Designing a minibinder against a Staphylococcus pathogenicity island protein

The binder covers a surface of this Staphylococcus pathogenicity island protein made of exposed strand edges and the nonpolar patches beside them, with charged residues nearby. The starting design, a 70-residue minibinder, lays its first strand along one edge and its last strand along another. All structures and binding effects described here come from computation, and none is an experimental finding.

Target sequence: MTKDELNVYIINFIKYHTLVSFIDLEELFESLHIGYQGDFTFVHVDNENIVLWHGWSMEVINIVGSLLSSKQLELVRTDVTTYVRHGMYLNLPVMTNPFDYSDARWLPVTLKLSDTMNTLLH

Starting binder sequence: MKEIYIPRIRIKLEVLEEMGFTIFDETEVIKKDNELILIDKDGRKAVLDKKNGLEPDQEGDEKARKVRVQ

Backbone model:
């Protein structure tokens, strides 16, 4: 599967489901037989101590990261329940205050289509 | 570059089923250092830890390599 083909699957998946967690994306990758597992950590561009997710390959992180950097997707804050409901979470303190940076913190997020992308598709 | 270990934790859903606990959208989650506390809409609690209901989802994470995103 090409990178462009995978991008289309990801965008259509998020279009259909509206808000998508990283666990939901892992389920999509499994259904497409895409290897996603690795030892890389998805961190926020503003601060490496703001952890979004963990356990992906660099290739898959870069694919989703490119969709974020090109403004096709946006991050939406969520809470731990989104992840616990799927049976998985990160063993890090959850970020509650802006920018306590002495240690890594987990910021639970979902992905949505950007406002521009959502307008074009509807 | 400093290596950071960030374990992914899996919830053994079979343990919750044995306790008679089902997770819904309304379930309150309290995440603490060594345990996870779940409270349903009726006020029932399930307390999970690594001796009962929690396990690492990923083993052998020797280093975490950071990839910055937007």
């Amino acid at each position: 599967m090409t990178k462009d083909e995978l991008n289309v699957y990801i965008i259509n998946f998020i279009k259909y489901h509206t808000l998508v967690s990283f666990i939901d994306l892992e389920e999509l990758f499994e259904s497409l037989h895409i290897g996603y597992q690795g030892d890389f950590t998805f961190v926020h561009v503003d601060n490496e101590n703001i952890v979004l997710w963990h356990g992906w390959s660099m290739e898959v992180i870069n694919i989703v990261g490119s969709l974020l950097s090109s403004k096709q997707l946006e991050l939406v804050r969520t809470d731990v329940t989104t992840y616990v409901r799927h049976g998985m979470y990160l063993n890090l303190p959850v970020m509650t205050n802006p920018f306590d940076y002495s240690d890594a913190r987990w910021l639970p997020v979902t992905l949505k289509l950007s406002d521009t992308m959502n307008t074009l598709l509807h | 570059m400093k290596e950071i270990y960030i374990p992914r934790i899996r919830i053994k859903l079979e343990v919750l089923e044995e306790m008679g606990f089902t997770i819904f959208d309304e379930t309150e989650v309290i995440k603490k250092d060594n345990e996870l506390i779940l409270i349903d809409k009726d006020g029932r609690k399930a307390v999970l830890d690594k001796k009962n209901g929690l396990e690492p989802d990923q083993e052998g994470d020797e280093k975490a390599r950071k990839v910055r995103v937007q």

Edits always refer to binder residues. Each variant is made from, and compared with, the current lead, which at first is the starting design. Edits carry forward only when their variant becomes the current lead.

Problem. What does p.Lys31Met, in the second strand, do?

Solution. Predicted binding is stronger, and this variant becomes the current lead. Lysine lies against target Val80, Tyr89 and Trp106 and hydrogen-bonds to the backbone of Leu90 and Leu92. Methionine gives up those bonds and rests on target Tyr89 and Val94. This largely nonpolar patch probably suits an uncharged side chain, which costs less to remove from water.

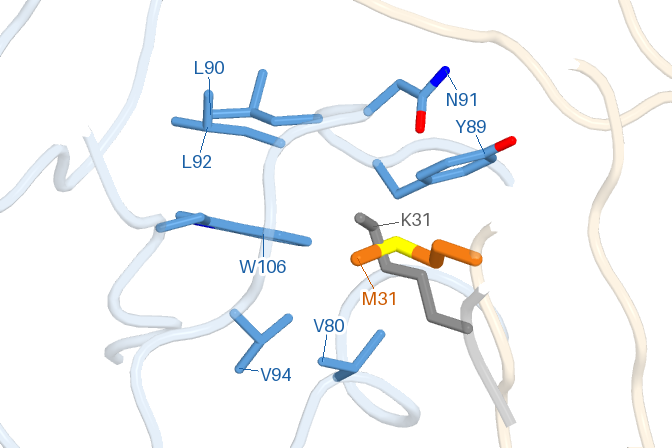
The p.Lys31Met edit, with the old side chain gray, the new one orange and target residues, including Tyr89, Val94 and Trp106, blue. Here and below, any dashes link polar atoms that lie close in one sampled model; the description keeps to bonds found in a majority of the models.

Problem. How does p.Arg8Ala/p.Ile9Asn/p.Asp33Glu/p.Leu36Gln fare?

Solution. Predicted affinity is much lower. In the current lead, binder Arg8 forms a salt bridge with target Glu26, binder Ile9 and Leu36 cover target Tyr89, and the backbone of binder Asp33 bonds to target Asn91. The variant cannot be placed reliably, so its contacts are unknown. Removing the charge and putting polar groups beside an aromatic ring are both plausible costs.

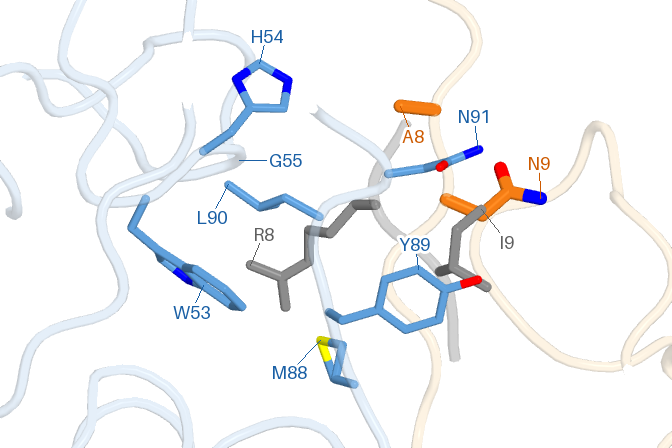
The p.Arg8Ala/p.Ile9Asn edits, overlaid on the earlier pose, near target Trp53, His54 and Tyr89.

Problem. What follows from p.Asp25Glu/p.Arg65Phe/p.Val67Leu/p.Arg68Phe?

Solution. Predicted binding is about the same, so the current lead stays. Binder loop position 25 loses its salt bridge to target Arg85. The edited last-strand residues lose all steady contact, including backbone pairing with target Asp39, Thr41 and Val43. The contacts do not explain why such losses make so little difference.

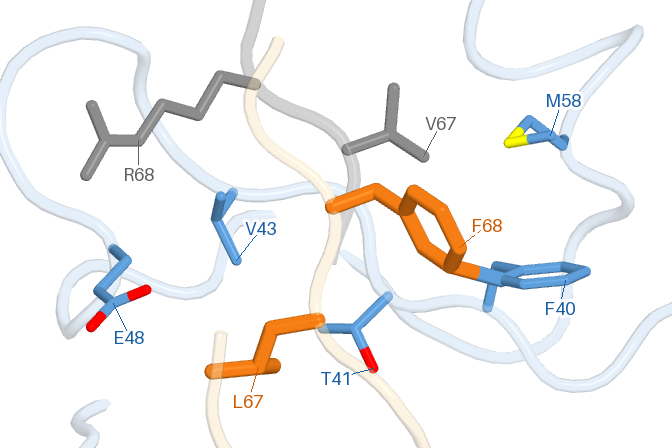
The p.Val67Leu/p.Arg68Phe edits near target Phe40, Val43 and Glu48, with the old binder overlaid on the new pose.

Problem. Does the loop charge reversal p.Glu62Lys matter?

Solution. Predicted affinity is essentially unchanged, and the edit is not kept. Glutamate only grazes target Asp39, and lysine finds no lasting partner, which suggests that this position lies too far out for its charge to count.

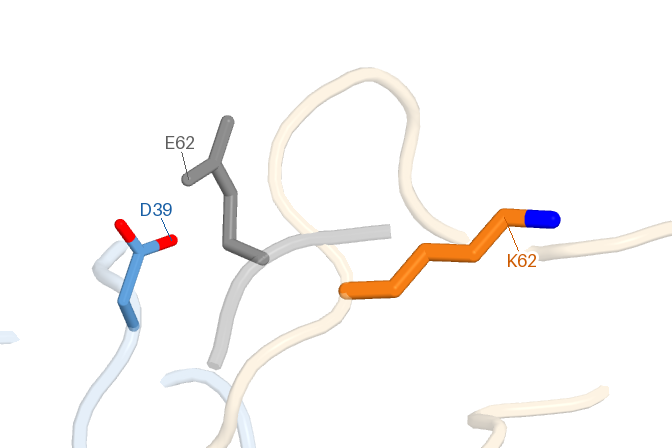
The p.Glu62Lys edit and target Asp39.

Problem. What is the effect of p.Ile6Tyr/p.Ile11His/p.Gln58Asp/p.Arg65Trp?

Solution. The variant underperforms in silico by a wide margin. Beforehand, binder Ile6 nestles among target Thr41, Val51, His54 and Leu90, and binder Ile11 against target Val84, Gly87 and Tyr89. Binder Gln58 and Arg65 bond to the target backbone. Afterward, no dependable pose emerges. Crowding at position 6 or polarity at 11 could be responsible, but neither is tested alone.

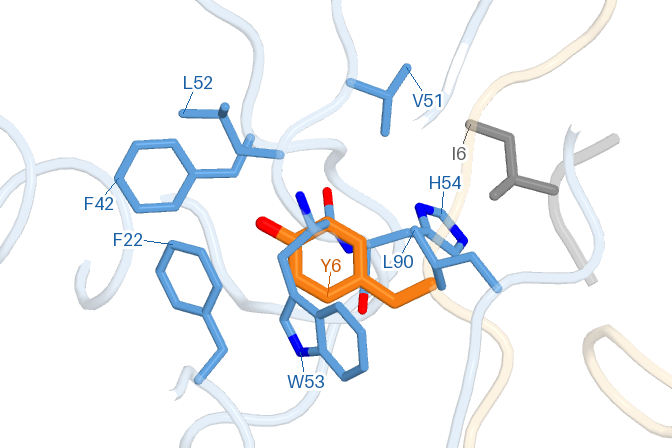
The p.Ile6Tyr edit, overlaid on the earlier pose, near target Val51, His54 and Leu90.

Problem. How does p.Val67Ile, in the last strand, compare?

Solution. It performs about equally in silico and is set aside. Both side chains touch target Phe40, Met58 and Ile61, and backbone pairing with target Thr41 and Val43 persists. Both residues are branched near the backbone and suit a strand, and the extra carbon appears to add little.

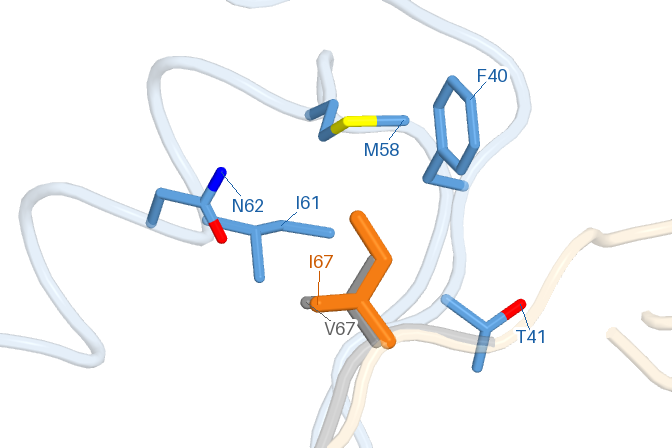
The p.Val67Ile edit beside target Phe40, Met58 and Ile61.

Problem. What happens with the loop edit p.Ile23Val?

Solution. Predicted affinity is higher, making this variant the current lead. Valine keeps isoleucine's contacts with target Val84 and Arg85 and adds Thr81, while binder Val29 gains contact with target Val84. The smaller side chain may let the loop settle more closely against this target helix.

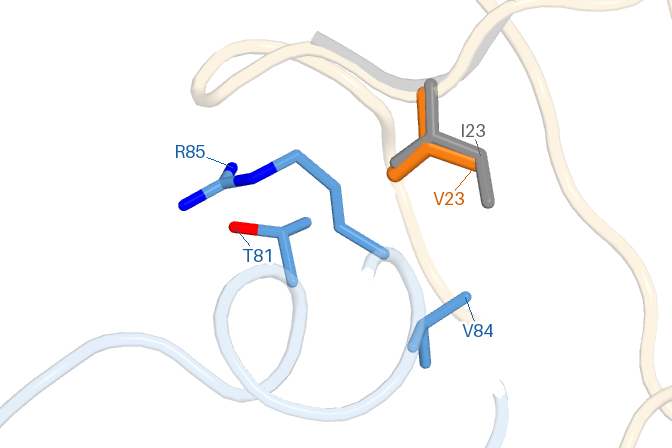
The p.Ile23Val edit beside target Thr81, Val84 and Arg85.

Problem. What does p.Ile6Val/p.Asp25Pro/p.Gln58Asn/p.Glu62Lys, all in loops, do?

Solution. The variant outperforms the current lead in silico and replaces it. Binder Val6 keeps target His54 and Leu90 but trades Thr41 and Val51 for Leu92. Binder Pro25 gives up the salt bridge to target Arg85, which thus seems dispensable. Position 58 loses its bond to the backbone of target Gly55 and only skims His54, while binder Lys62 has no steady partner. Since p.Glu62Lys alone changes little, the gain probably lies among the other edits.

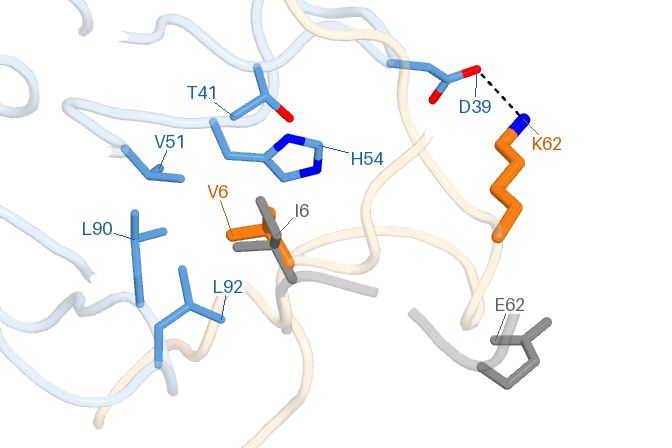
The p.Ile6Val/p.Glu62Lys edits with target Asp39, His54, Leu90 and Leu92.

Problem. How does p.Leu13Arg/p.Val23Leu/p.Pro25Glu/p.Arg68Glu turn out?

Solution. Predicted binding is far weaker. In the binder's helix, position 13 exchanges packing against target Gly87 for a bond to the backbone of His86. Binder Leu23 loses target Thr81, and binder Glu25 makes only glancing contact. Binder Glu68 keeps target Val45 but loses Val43. Its negative charge may be repelled by target Glu48, although the combined edits obscure the cause.

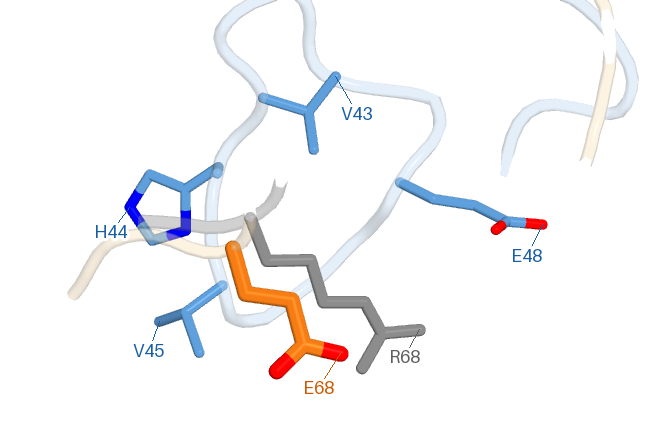
The p.Arg68Glu edit near target Val43, Val45 and Glu48.

Problem. What comes of p.Ile9Trp/p.Lys66His/p.Val67Ile/p.Gln70Tyr?

Solution. Predicted affinity stays about level, and the edits are dropped. Binder Trp9 retains target Tyr89 and adds Asn91. Along the last strand, position 66 moves from target Val43 and Glu48 to Phe40 and Thr41, position 67 loses its backbone pairing, and the new tyrosine leans on target His44, Val45, Leu68 and Ser69. Added packing may offset the disturbed pairing.

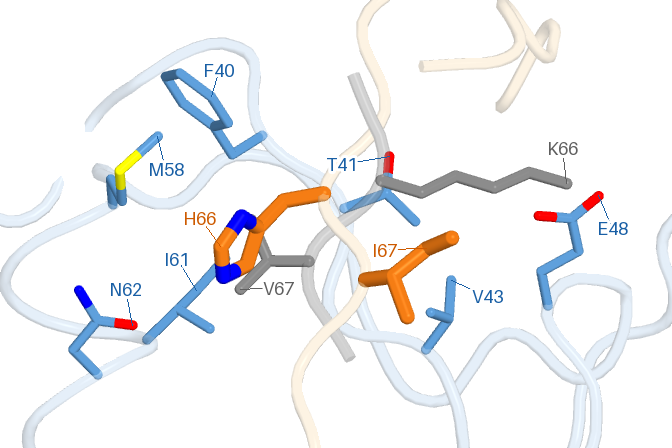
The p.Lys66His/p.Val67Ile edits near target Phe40, Thr41, Val43 and Glu48.

Problem. How does p.Glu17Lys/p.Phe24Leu/p.Lys63Pro/p.Arg65Lys fare?

Solution. Predicted binding is stronger, and the variant becomes the current lead. Binder positions 17, 24 and 63 have little or no target contact before or after. Binder Lys65 preserves backbone pairing with target Asp39 and Thr41 and now lies against Asp39 as well as Phe40. Nearby, binder Lys66 gains a salt bridge to target Glu48, and binder Val67 reaches target Met58. Proline might steady the loop entering this strand, but no single edit can be credited.

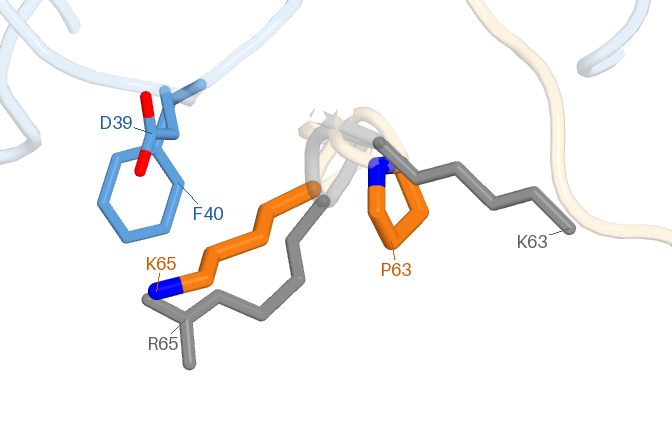
The p.Lys63Pro/p.Arg65Lys edits with target Asp39 and Phe40.

Problem. Does p.Met1His, at the amino terminus, change anything?

Solution. Predicted binding hardly moves, so methionine stays. It brushes target Glu48, whereas histidine makes no consistent contact. The chain end probably contributes little either way.

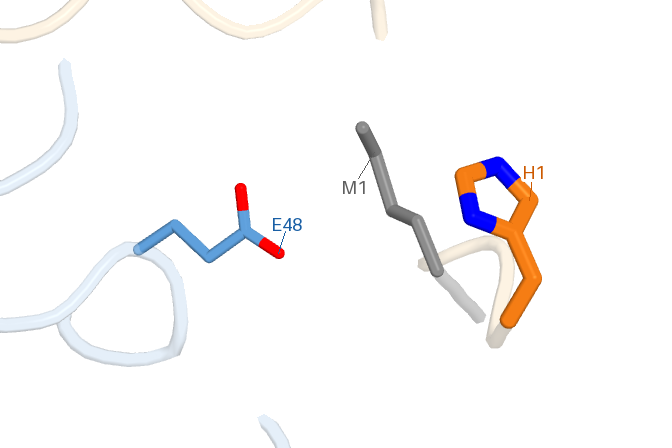
The p.Met1His edit and target Glu48.

Problem. What is the result of p.Arg10Val/p.Val23Tyr/p.Leu38Tyr/p.Arg68Leu?

Solution. Predicted affinity is far lower. Binder position 10 loses most of its contact with target Met88, and position 23 comes away from target Thr81, Val84 and Arg85. In the third strand, position 38 bonds to the backbone of target Val84 instead of packing against it. Binder Leu68 keeps its nonpolar contacts but loses the salt bridge to target Glu48 and the bond to Val45. Excess bulk at the helix and the missing charge may both contribute.

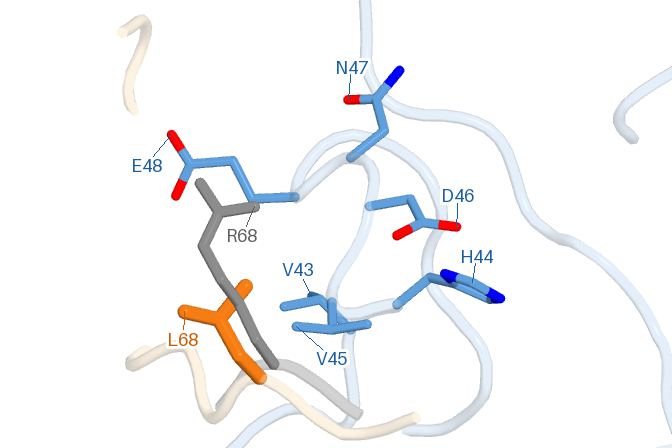
The p.Arg68Leu edit near target Val43, Val45 and Glu48.

Problem. What does p.Ile9Leu do in the first strand?

Solution. The variant roughly matches the current lead in silico and is not adopted. Side-chain contact shifts from target Tyr89 to Asn91, while the backbone bond to Tyr89 survives. That bond may matter more than the exact shape of the nonpolar side chain.

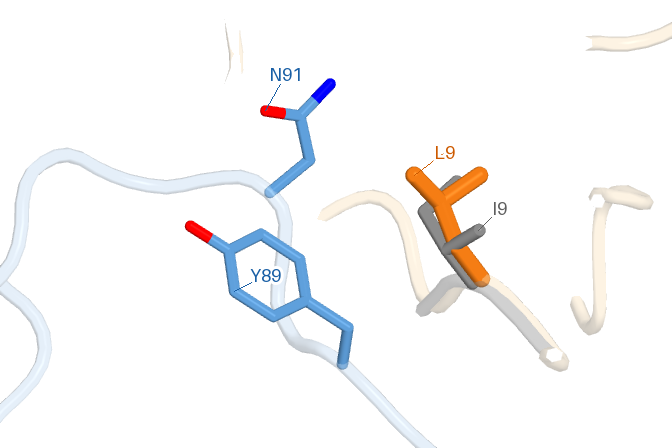
The p.Ile9Leu edit beside target Tyr89 and Asn91.

Problem. How does p.Val6Leu/p.Arg8His/p.Val69Met/p.Gln70Leu compare?

Solution. Predicted binding is much weaker. Binder Leu6 trades target Leu90 for Thr41. Binder His8 still bonds to the backbone of target His54 but lacks the salt bridge to Glu26. Binder Met69 reaches target Leu68 and Leu75 while losing backbone pairing with Val45, and position 70 loosens from target Ser69. The new packing may not repay the lost polar bonds, though the edits cannot be judged separately.

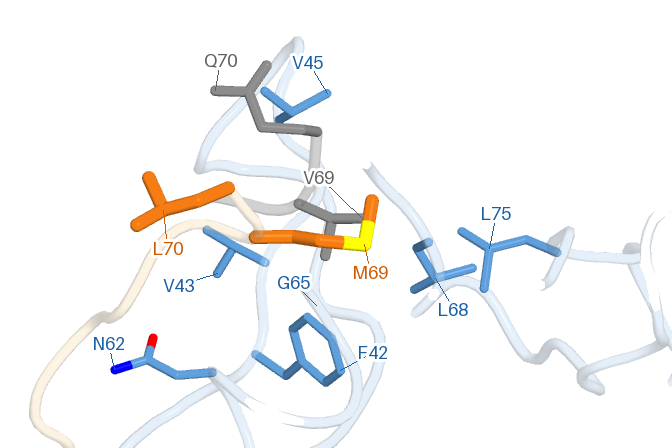
The p.Val69Met/p.Gln70Leu edits near target Phe42, Val45, Leu68 and Leu75.

Problem. What follows from p.Lys66Arg, in the last strand?

Solution. Predicted affinity is comparable, and lysine is retained. Arginine still lies against target Val43 and Glu48, but replaces the salt bridge with hydrogen bonds to Asn49 and the Glu48 backbone. Binder Val67 and Val69 shed some contacts, so gains and losses may cancel.

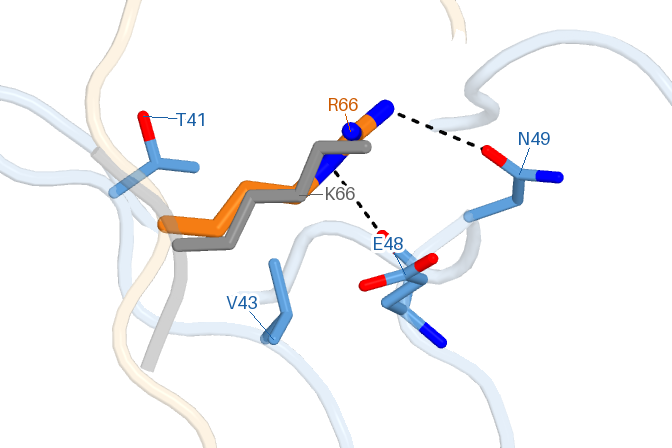
The p.Lys66Arg edit with target Val43, Glu48 and Asn49.

Problem. What happens with the loop edit p.Thr27Leu?

Solution. The variant underperforms in silico. Leucine settles against target Thr81, which threonine scarcely reaches, but binder Asp33 loses its bond to target Asn91 and binder Gln70 leaves target Ser69. The larger side chain may shift the binder, although the contacts give no firm explanation.

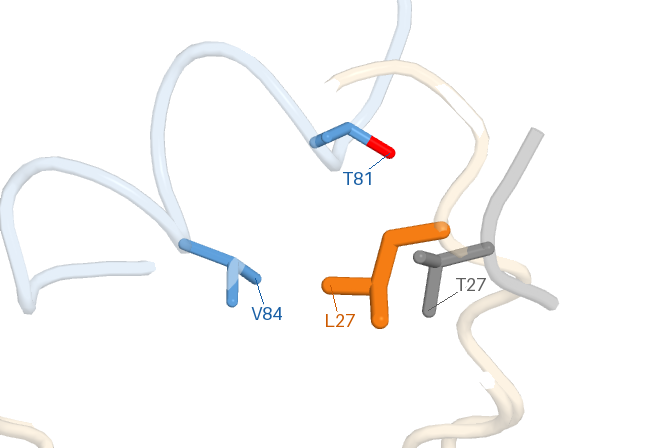
The p.Thr27Leu edit beside target Thr81 and Val84.

Problem. What is the effect of p.Tyr5His/p.Val6Leu/p.Leu24Lys/p.Arg68Lys?

Solution. Predicted affinity is much lower. Binder positions 5 and 24 remain peripheral. Binder Leu6 gains a backbone bond to target His54 but loses Leu90. Binder Lys68 keeps target Val43 yet loses Val45 and the Glu48 salt bridge. Positive charge alone may not reproduce arginine's reach and hydrogen bonding, but the other edits could equally be responsible.

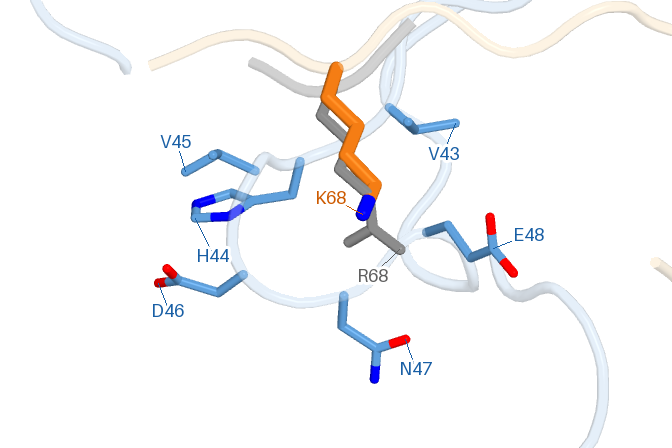
The p.Arg68Lys edit near target Val43, Val45 and Glu48.

The best design overall carries p.Ile6Val/p.Glu17Lys/p.Ile23Val/p.Phe24Leu/p.Asp25Pro/p.Lys31Met/p.Gln58Asn/p.Glu62Lys/p.Lys63Pro/p.Arg65Lys. Its predicted binding is far stronger than the starting design's, and its interface is modelled with confidence.

Final binder sequence: MKEIYVPRIRIKLEVLKEMGFTVLPETEVIMKDNELILIDKDGRKAVLDKKNGLEPDNEGDKPAKKVRVQ

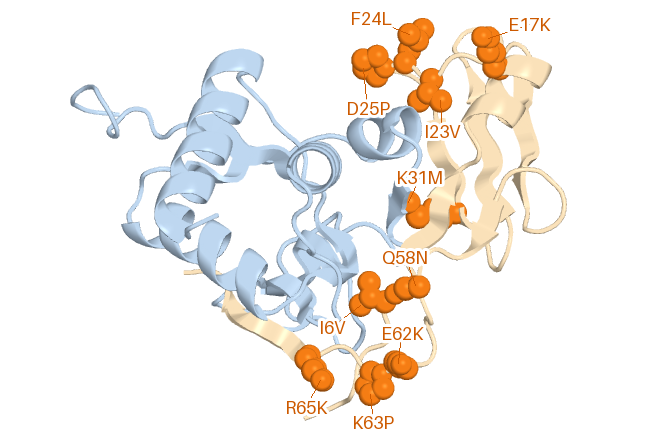
The whole final complex, with the target pale blue, the binder pale orange and side chains that differ from the start as orange spheres.

The predictions favor a binder that pairs with both strand edges: binder positions 7, 9 and 11 with target Asn91, Tyr89 and Gly87, and binder positions 65, 67 and 69 with target Asp39, Thr41, Val43 and Val45. Nonpolar side chains accompany this pairing, with isoleucines at 9 and 11 over target Tyr89 and valines at 67 and 69 over target Phe40 and Phe42. Leucine at 9 and isoleucine at 67 are tolerated.

The clearest preferences, each shown by a single edit, are methionine over lysine at binder position 31 and valine over isoleucine at 23. Combined edits suggest, less firmly, a compact valine at 6, arginine at 8 facing target Glu26, and arginine at 68 facing target Glu48, although one variant loses that last arginine without penalty. Either lysine or arginine serves at 66.

The predictions disfavor leucine at binder position 27, along with combinations that put larger side chains at 6 or 23, place polar ones around target Tyr89, or remove binder Arg8.